# Side-chain choices in a minibinder against a phage integrase SAM-like domain-containing protein

The target was the phage integrase SAM-like domain-containing protein from Zunongwangia.

Target sequence: MKNGTQTFRMKYEQPNIGNNTISVIEGNAHDWFQKLEIIDFELLLYKSYLQDQNSGKVGCEKKAINSLISYICQHIEQNKFHLRTCLYYKNRVSKIRECDDMECEQIYMDAHSLFKKRLQDHFIKVKRLKHQIIAKTVAYSGIKID

Starting binder: SIEEIGELLVKVKTAKDKDGVGEQIVELVKEEPNEPMRKSLARSAEAMLKRLGASDEVREKLRRIAA

Computed backbone of the complex, before any changes:
Amino acid sequence: MKNGTQTFRMKYEQPNIGNNTISVIEGNAHDWFQKLEIIDFELLLYKSYLQDQNSGKVGCEKKAINSLISYICQHIEQNKFHLRTCLYYKNRVSKIRECDDMECEQIYMDAHSLFKKRLQDHFIKVKRLKHQIIAKTVAYSGIKID
Amino acid sequence: SIEEIGELLVKVKTAKDKDGVGEQIVELVKEEPNEPMRKSLARSAEAMLKRLGASDEVREKLRRIAA
């Protein structure tokens, strides 16, 4: 049986992504990873702060803060998942330069689009959470936190 | 702001002048008016700077704020 080297290959199957496009893709992956690192710092900070403030509270106020801490923990775990997957992608995205046809390039471009969409959705959820945290620390503790 | 401090902490990883970036972080931490948040922020920033290899001088300033 003949191998694939004698199979007709159409011209549009050749790699056609330029170095500038690859650099943009690599830059996006880098920027996404940095943003996830910043979010990790912020969420861990807010968790630590709320835990410290909650140690002196009782009753319904303590329960409400504990629920927020639990919700922050869920987002920390979601963000760590995205950190792991983004790091994996970031470290492999340069291999698009090793593609020898358009199908190979399309696999990387599809992965890029998927990561972009998933990360944008995650960033929106984190933004909403940060608004809730700020509102809780200002509105409920408007008297003072000391 | 807290987001600005996070941005600078990430920047320390690749900065030629890590101590310069670290001093910017110290000044932003000092600007936090809420004392409990300022202490938490100083503690968190110091821990991250330790992992990133920032100088003992910058980290000690943060430890004093957190004390």

All structures and outcomes described here were predicted by computation, not measured by experiment.

## Helix 3 and its neighbours

Step 1 made V10→L + M37→R + A45→R + M48→S. Compared with the template (the best design so far, initially the starting binder), this variant showed a large loss of predicted affinity. Binder V10 in helix 1 had rested on target Q34, E37 and I38. In helix 3, M37 had covered target L45, Y46 and Y49, while M48 and, marginally, A45 met target F41. No reliable pose emerged. Polar side chains plausibly suited this hydrophobic surface poorly, but no substitution was isolated.

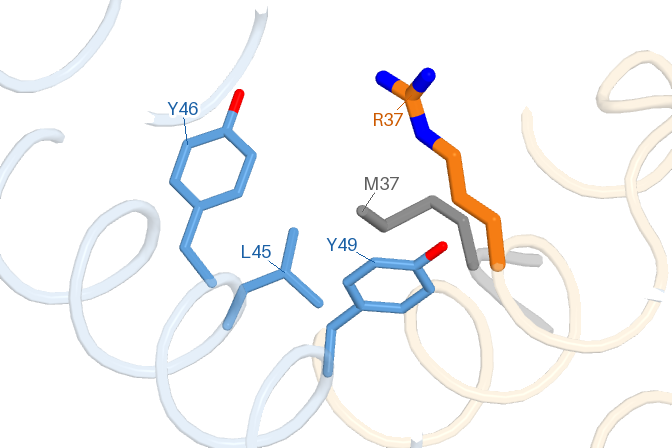
M37→R overlaid on the template's pose, with the old side chain gray, the new one orange, and target L45, Y46 and Y49 blue. The close-ups each come from a single predicted structure, whose polar contacts are dashed; the description keeps to bonds found in a majority of the models.

Step 2 made E3→R + K30→R + S40→N + S44→T. With the template as reference, predicted affinity increased. In helix 1, binder R3 replaced a like-charge approach to target E42 with a salt bridge, although it lay near the target's positive K130. In helix 3, N40 kept serine's contact with target Y49, and its longer amide side chain hydrogen-bonded to target S48, D52 and the Y49 backbone. Binder T44, a methyl group larger than serine, extended its packing from target F41 to L44 and L45. Binder position 30 made no lasting contact either way. The credit could not be divided, and all four substitutions entered the template.

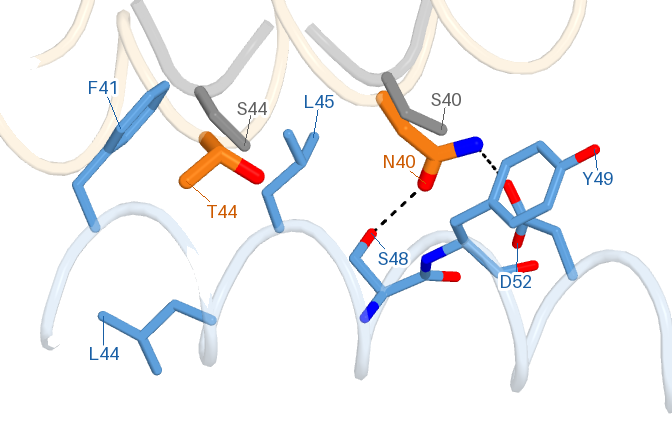
S40→N + S44→T with target F41, L44, L45, S48, Y49 and D52.

Step 3, I5→Q + E7→R + E32→K + M37→I, was flagged by the prediction as probably far looser than the template. Binder I5 had leaned on target F41, and M37 on target L45, Y49 and Y140, whereas E7 and loop residue E32 only grazed target I38 and Y140, respectively. The variant could not be placed with confidence, so disrupted hydrophobic packing remained only a possible cause.

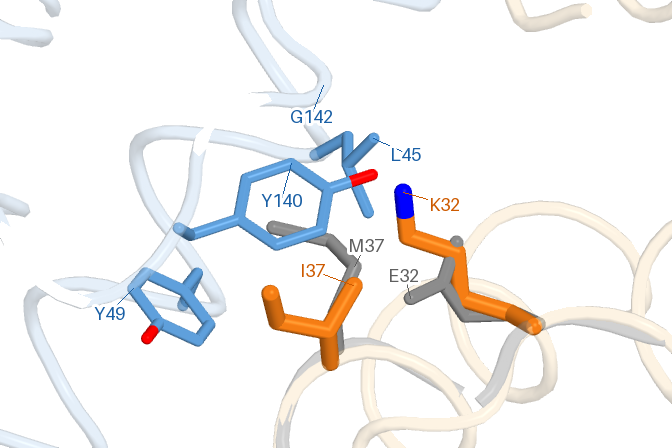
M37→I + E32→K overlaid on the template's pose, with target L45, Y49, Y140 and G142.

## The charged positions

Step 4 made R43→L in helix 3. Compared with the template, the binder showed essentially no change in predicted affinity. Arginine had formed a salt bridge with target D52 and a hydrogen bond to target S48. Leucine made no persistent contact, and binder N40 also lost its bond to the backbone of target Y49. These polar interactions apparently added little, perhaps because water competed for the same groups. The template kept R43.

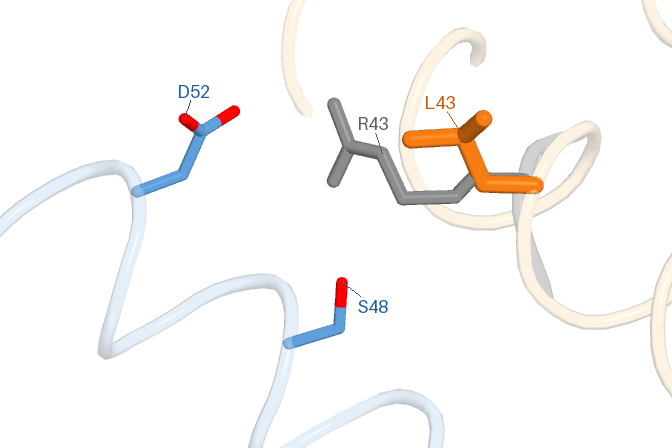
R43→L with target S48 and D52.

Step 5 made R3→Q. Modelled affinity was maintained relative to the template, which kept R3. Glutamine only brushed target E42 and D146, giving up both the salt bridge to E42 and the like-charge approach to target K130. The two effects may have cancelled.

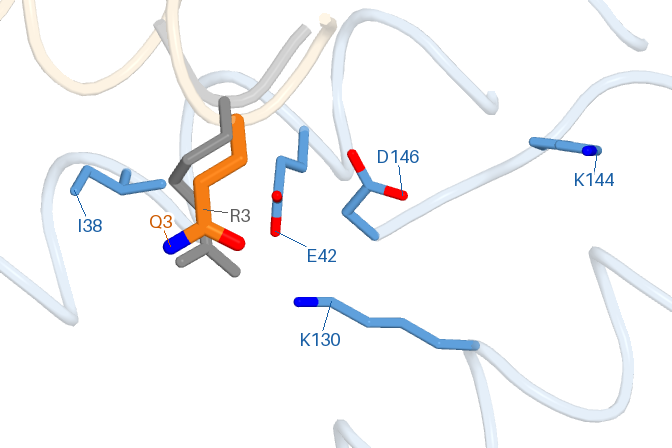
R3→Q with target E42, K130 and D146.

Step 6, R3→L + E7→Q + L9→F + N34→K, was predicted to be far looser than the template. Binder L3 lost the salt bridge to target E42, and K34 lost the loop's packing against target Y140. Binder Q7 still skimmed target I38, and F9, like leucine, lay against target F41. Since step 5 had shown the bridge to be dispensable, the loop change or the bulkier F9 seemed likelier causes, though neither was tested alone.

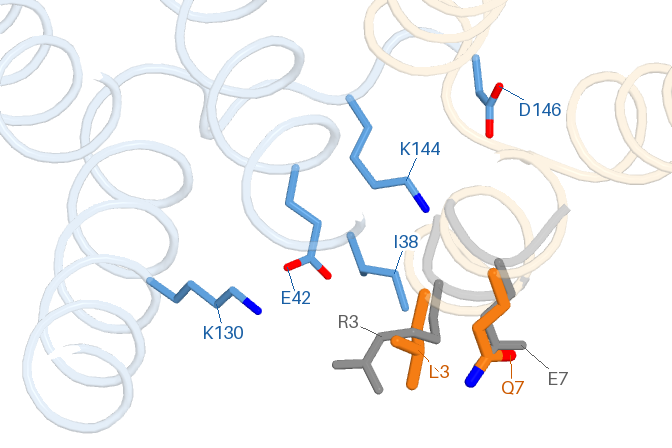
R3→L + E7→Q with target I38, E42 and K130.

Step 7 made R3→E + K13→L + E32→S + R51→N. Against the template, computed affinity decreased sharply, and no dependable pose remained. The substitutions removed the positive charges that had paired binder R3 with target E42 and binder K13 with target E37. Binder E32 and R51 had scarcely reached target Y140 and D40. A poorer charge match to this acidic stretch of the target was a reasonable inference.

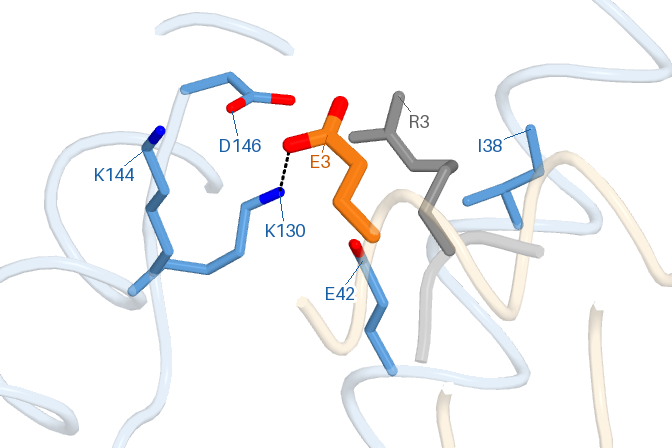
R3→E with target E42, K130, K144 and D146.

Step 8 made R3→V + K13→Y + R43→Y + T44→W. Compared with the template, the binder showed a large loss of predicted affinity, and it sat differently on the target. Its salt bridges to target E42, E37 and D52 disappeared. Binder V3 now met target Y46, K130, I133 and I134, Y13 met target F41, and Y43 had no stable partner. W44 lay on target L45 and Y49, whereas threonine had fitted against F41, L44 and L45. Tryptophan may have been too large for that space, although the other substitutions could also have moved the binder.

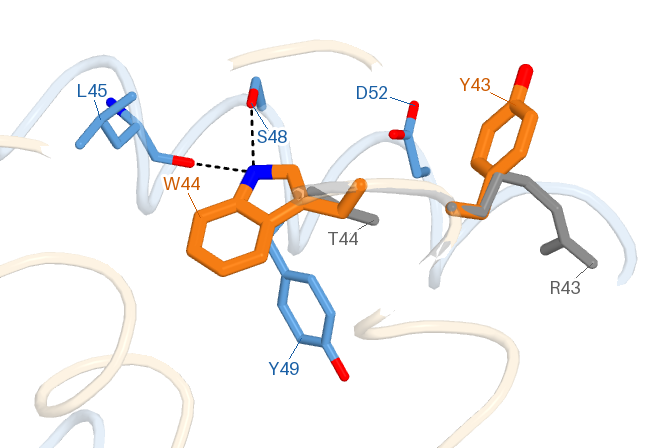
T44→W + R43→Y with target L45, S48, Y49 and D52, the template overlaid on the variant's pose.

## The loop and helices 1 and 2

Step 9, E32→D, came out of the prediction as probably indistinguishable from the template. The shorter loop side chain hydrogen-bonded to target Y140, which glutamate had only grazed. A new bond at this peripheral site seemed to be worth little, and E32 stayed.

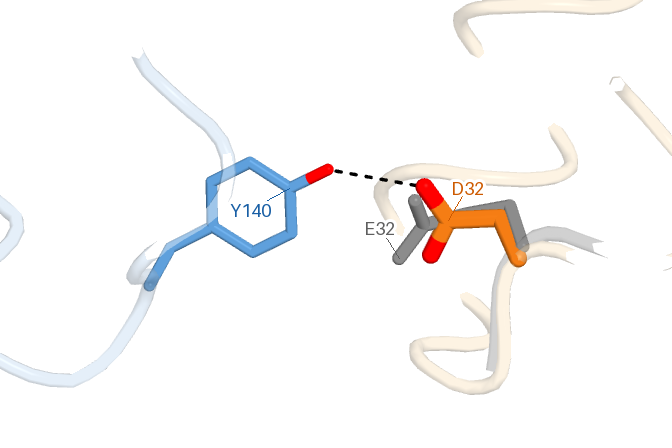
E32→D with target Y140.

Step 10 made G6→A in helix 1. With the template as reference, predicted affinity increased. Glycine had hardly reached target I38 and F41, whereas alanine's methyl group nestled against both and against target E42. Nearby packing shifted: binder I2 gained target E42 and Y46, and binder R3 gained target I38, while binder I5, V10 and M37 lost target F41, Q34 and L45, respectively. Here a single substitution earned the credit, probably by filling a small gap, and perhaps also because alanine stabilizes helices better than glycine. A6 entered the template.

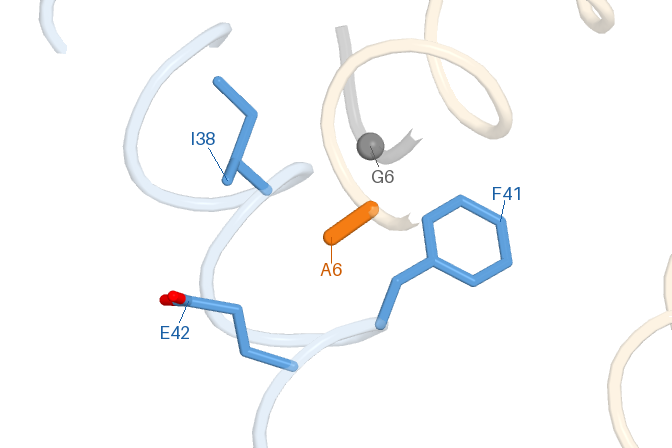
G6→A with target I38, F41 and E42.

Step 11 made E27→A in helix 2. Compared with the new template, the binder showed no appreciable change in modelled affinity. Neither side chain engaged the target consistently, and the accompanying loss of binder R3's packing against target I38 had no evident cost. E27 was retained.

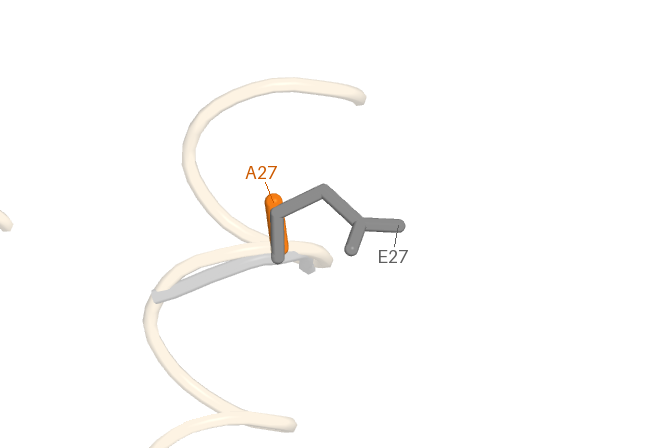
E27→A, with no target residue near enough to draw.

Step 12, R3→K + A6→E + E32→Q + R43→F, was flagged as probably far looser than the template in the prediction, which gave no trustworthy pose. Binder R3 had by now been paired with target D146, and R43 with target D52, while E32 had brushed target S141. Suspicion fell on binder E6, which put a larger, negative side chain where alanine had fitted against target I38, F41 and the acidic E42. It was not tested alone, however.

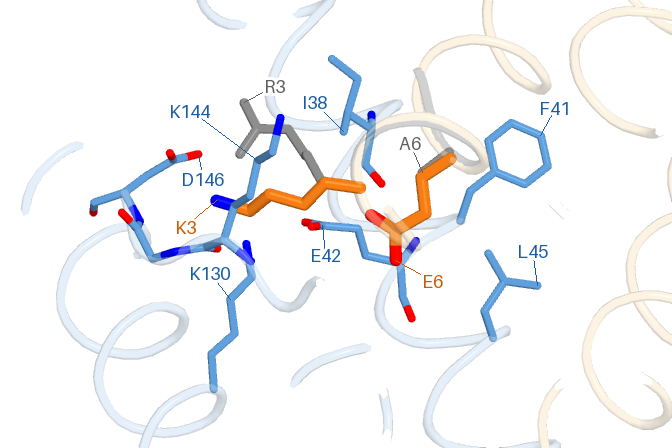
A6→E + R3→K overlaid on the template's pose, with target I38, F41, E42 and D146.

## The rim and the hydrophobic centre

Step 13 made R43→H. Compared with the template, the binder showed about the same predicted affinity. Histidine lost the salt bridge to target D52 and found no lasting replacement. As with leucine, the bridge appeared optional, though the template kept arginine.

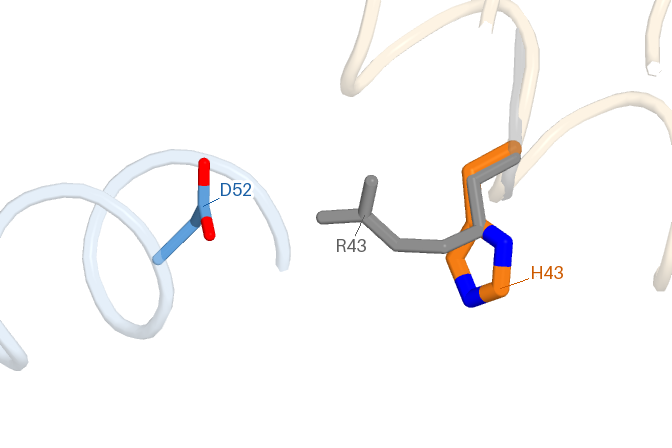
R43→H with target D52.

Step 14 made L9→P. Relative to the template, expected affinity decreased steeply, and the binder could not be docked reliably. Leucine had pressed against target F41 from within helix 1. Proline has less reach and lacks the backbone hydrogen needed for helical bonding, so it probably damaged both the contact and the helix.

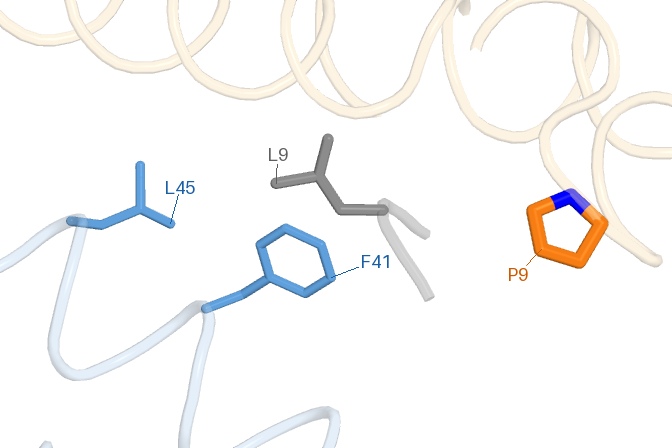
L9→P overlaid on the template's pose, with target F41 and L45.

Step 15, E32→K, was predicted to be about as tight as the template. Glutamate had only skimmed target S141, while lysine formed a salt bridge with target D146. Again an added polar contact from this loop position brought no clear benefit, and it was not kept.

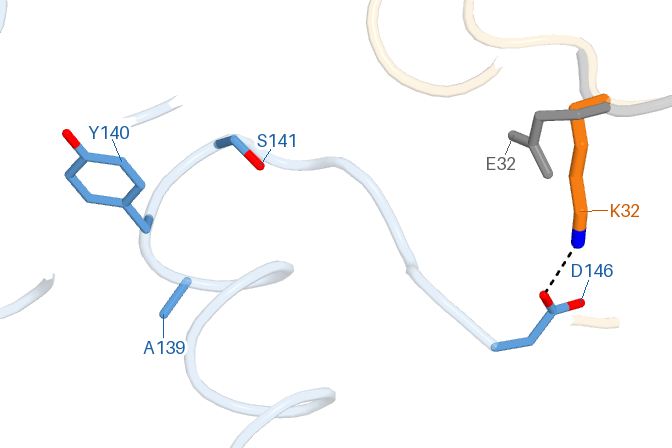
E32→K with target Y140, S141 and D146.

Step 16 made I2→W + R3→Y + L9→F + N34→I. Compared with the template, the binder showed a large loss of computed affinity. Binder W2 kept isoleucine's contacts with target L45 and Y46, left E42, and reached Y49, Y140 and G142, bonding backbone to backbone with G142. Binder Y3 lay against target I38 and K144 but lost the bridge to D146. Binder F9 and, newly, L52 met target F41, while I34 lost a faint contact with target Y49. The contacts did not readily explain so large a loss. L9→F also featured in step 6, which made it suspect without isolating it.

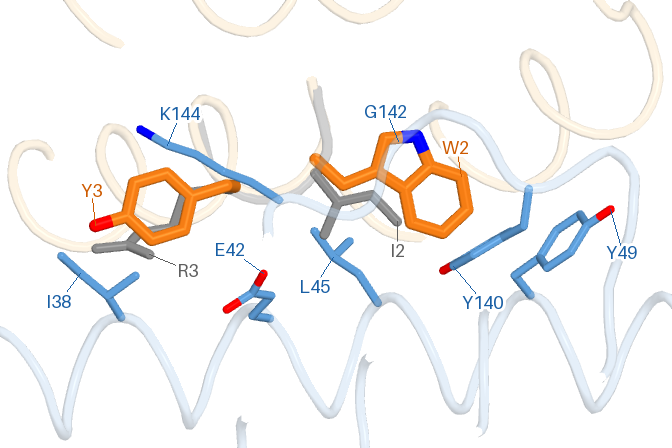
I2→W + R3→Y with target I38, L45, Y49, Y140, G142 and K144.

## What this target wants from a binder

The best design carried E3→R + G6→A + K30→R + S40→N + S44→T, from steps 2 and 10, and was predicted to bind far better than the starting binder.

Final sequence: SIREIAELLVKVKTAKDKDGVGEQIVELVREEPNEPMRKNLARTAEAMLKRLGASDEVREKLRRIAA

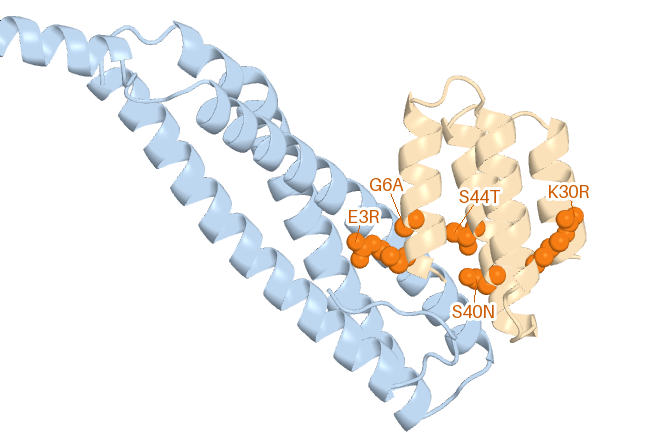
The final complex, with the target pale blue, the binder pale orange, and side chains differing from the start as orange spheres.

The predictions favored nonpolar side chains on two intact helices, covering target I38, F41, L45, Y46 and Y49. Binder I2, I5, A6, L9 and V10 supplied them from helix 1, and M37 and M48 from helix 3. Alanine at position 6 was the clearest individual preference. A hydrogen-bonding asparagine at 40 and a compact threonine at 44 were favored as part of a group.

At the rim, the predictions accepted arginine or glutamine at binder position 3, either charge at 32, and arginine, leucine or histidine at 43. Binder K13 paired with target E37, but its value was never tested separately.

They disfavored proline at binder position 9 and, on the weaker evidence of combined substitutions, charged or polar replacements in the hydrophobic centre, bulky aromatics at 2, 9 or 44, and the removal of several positive charges facing target E37 and E42.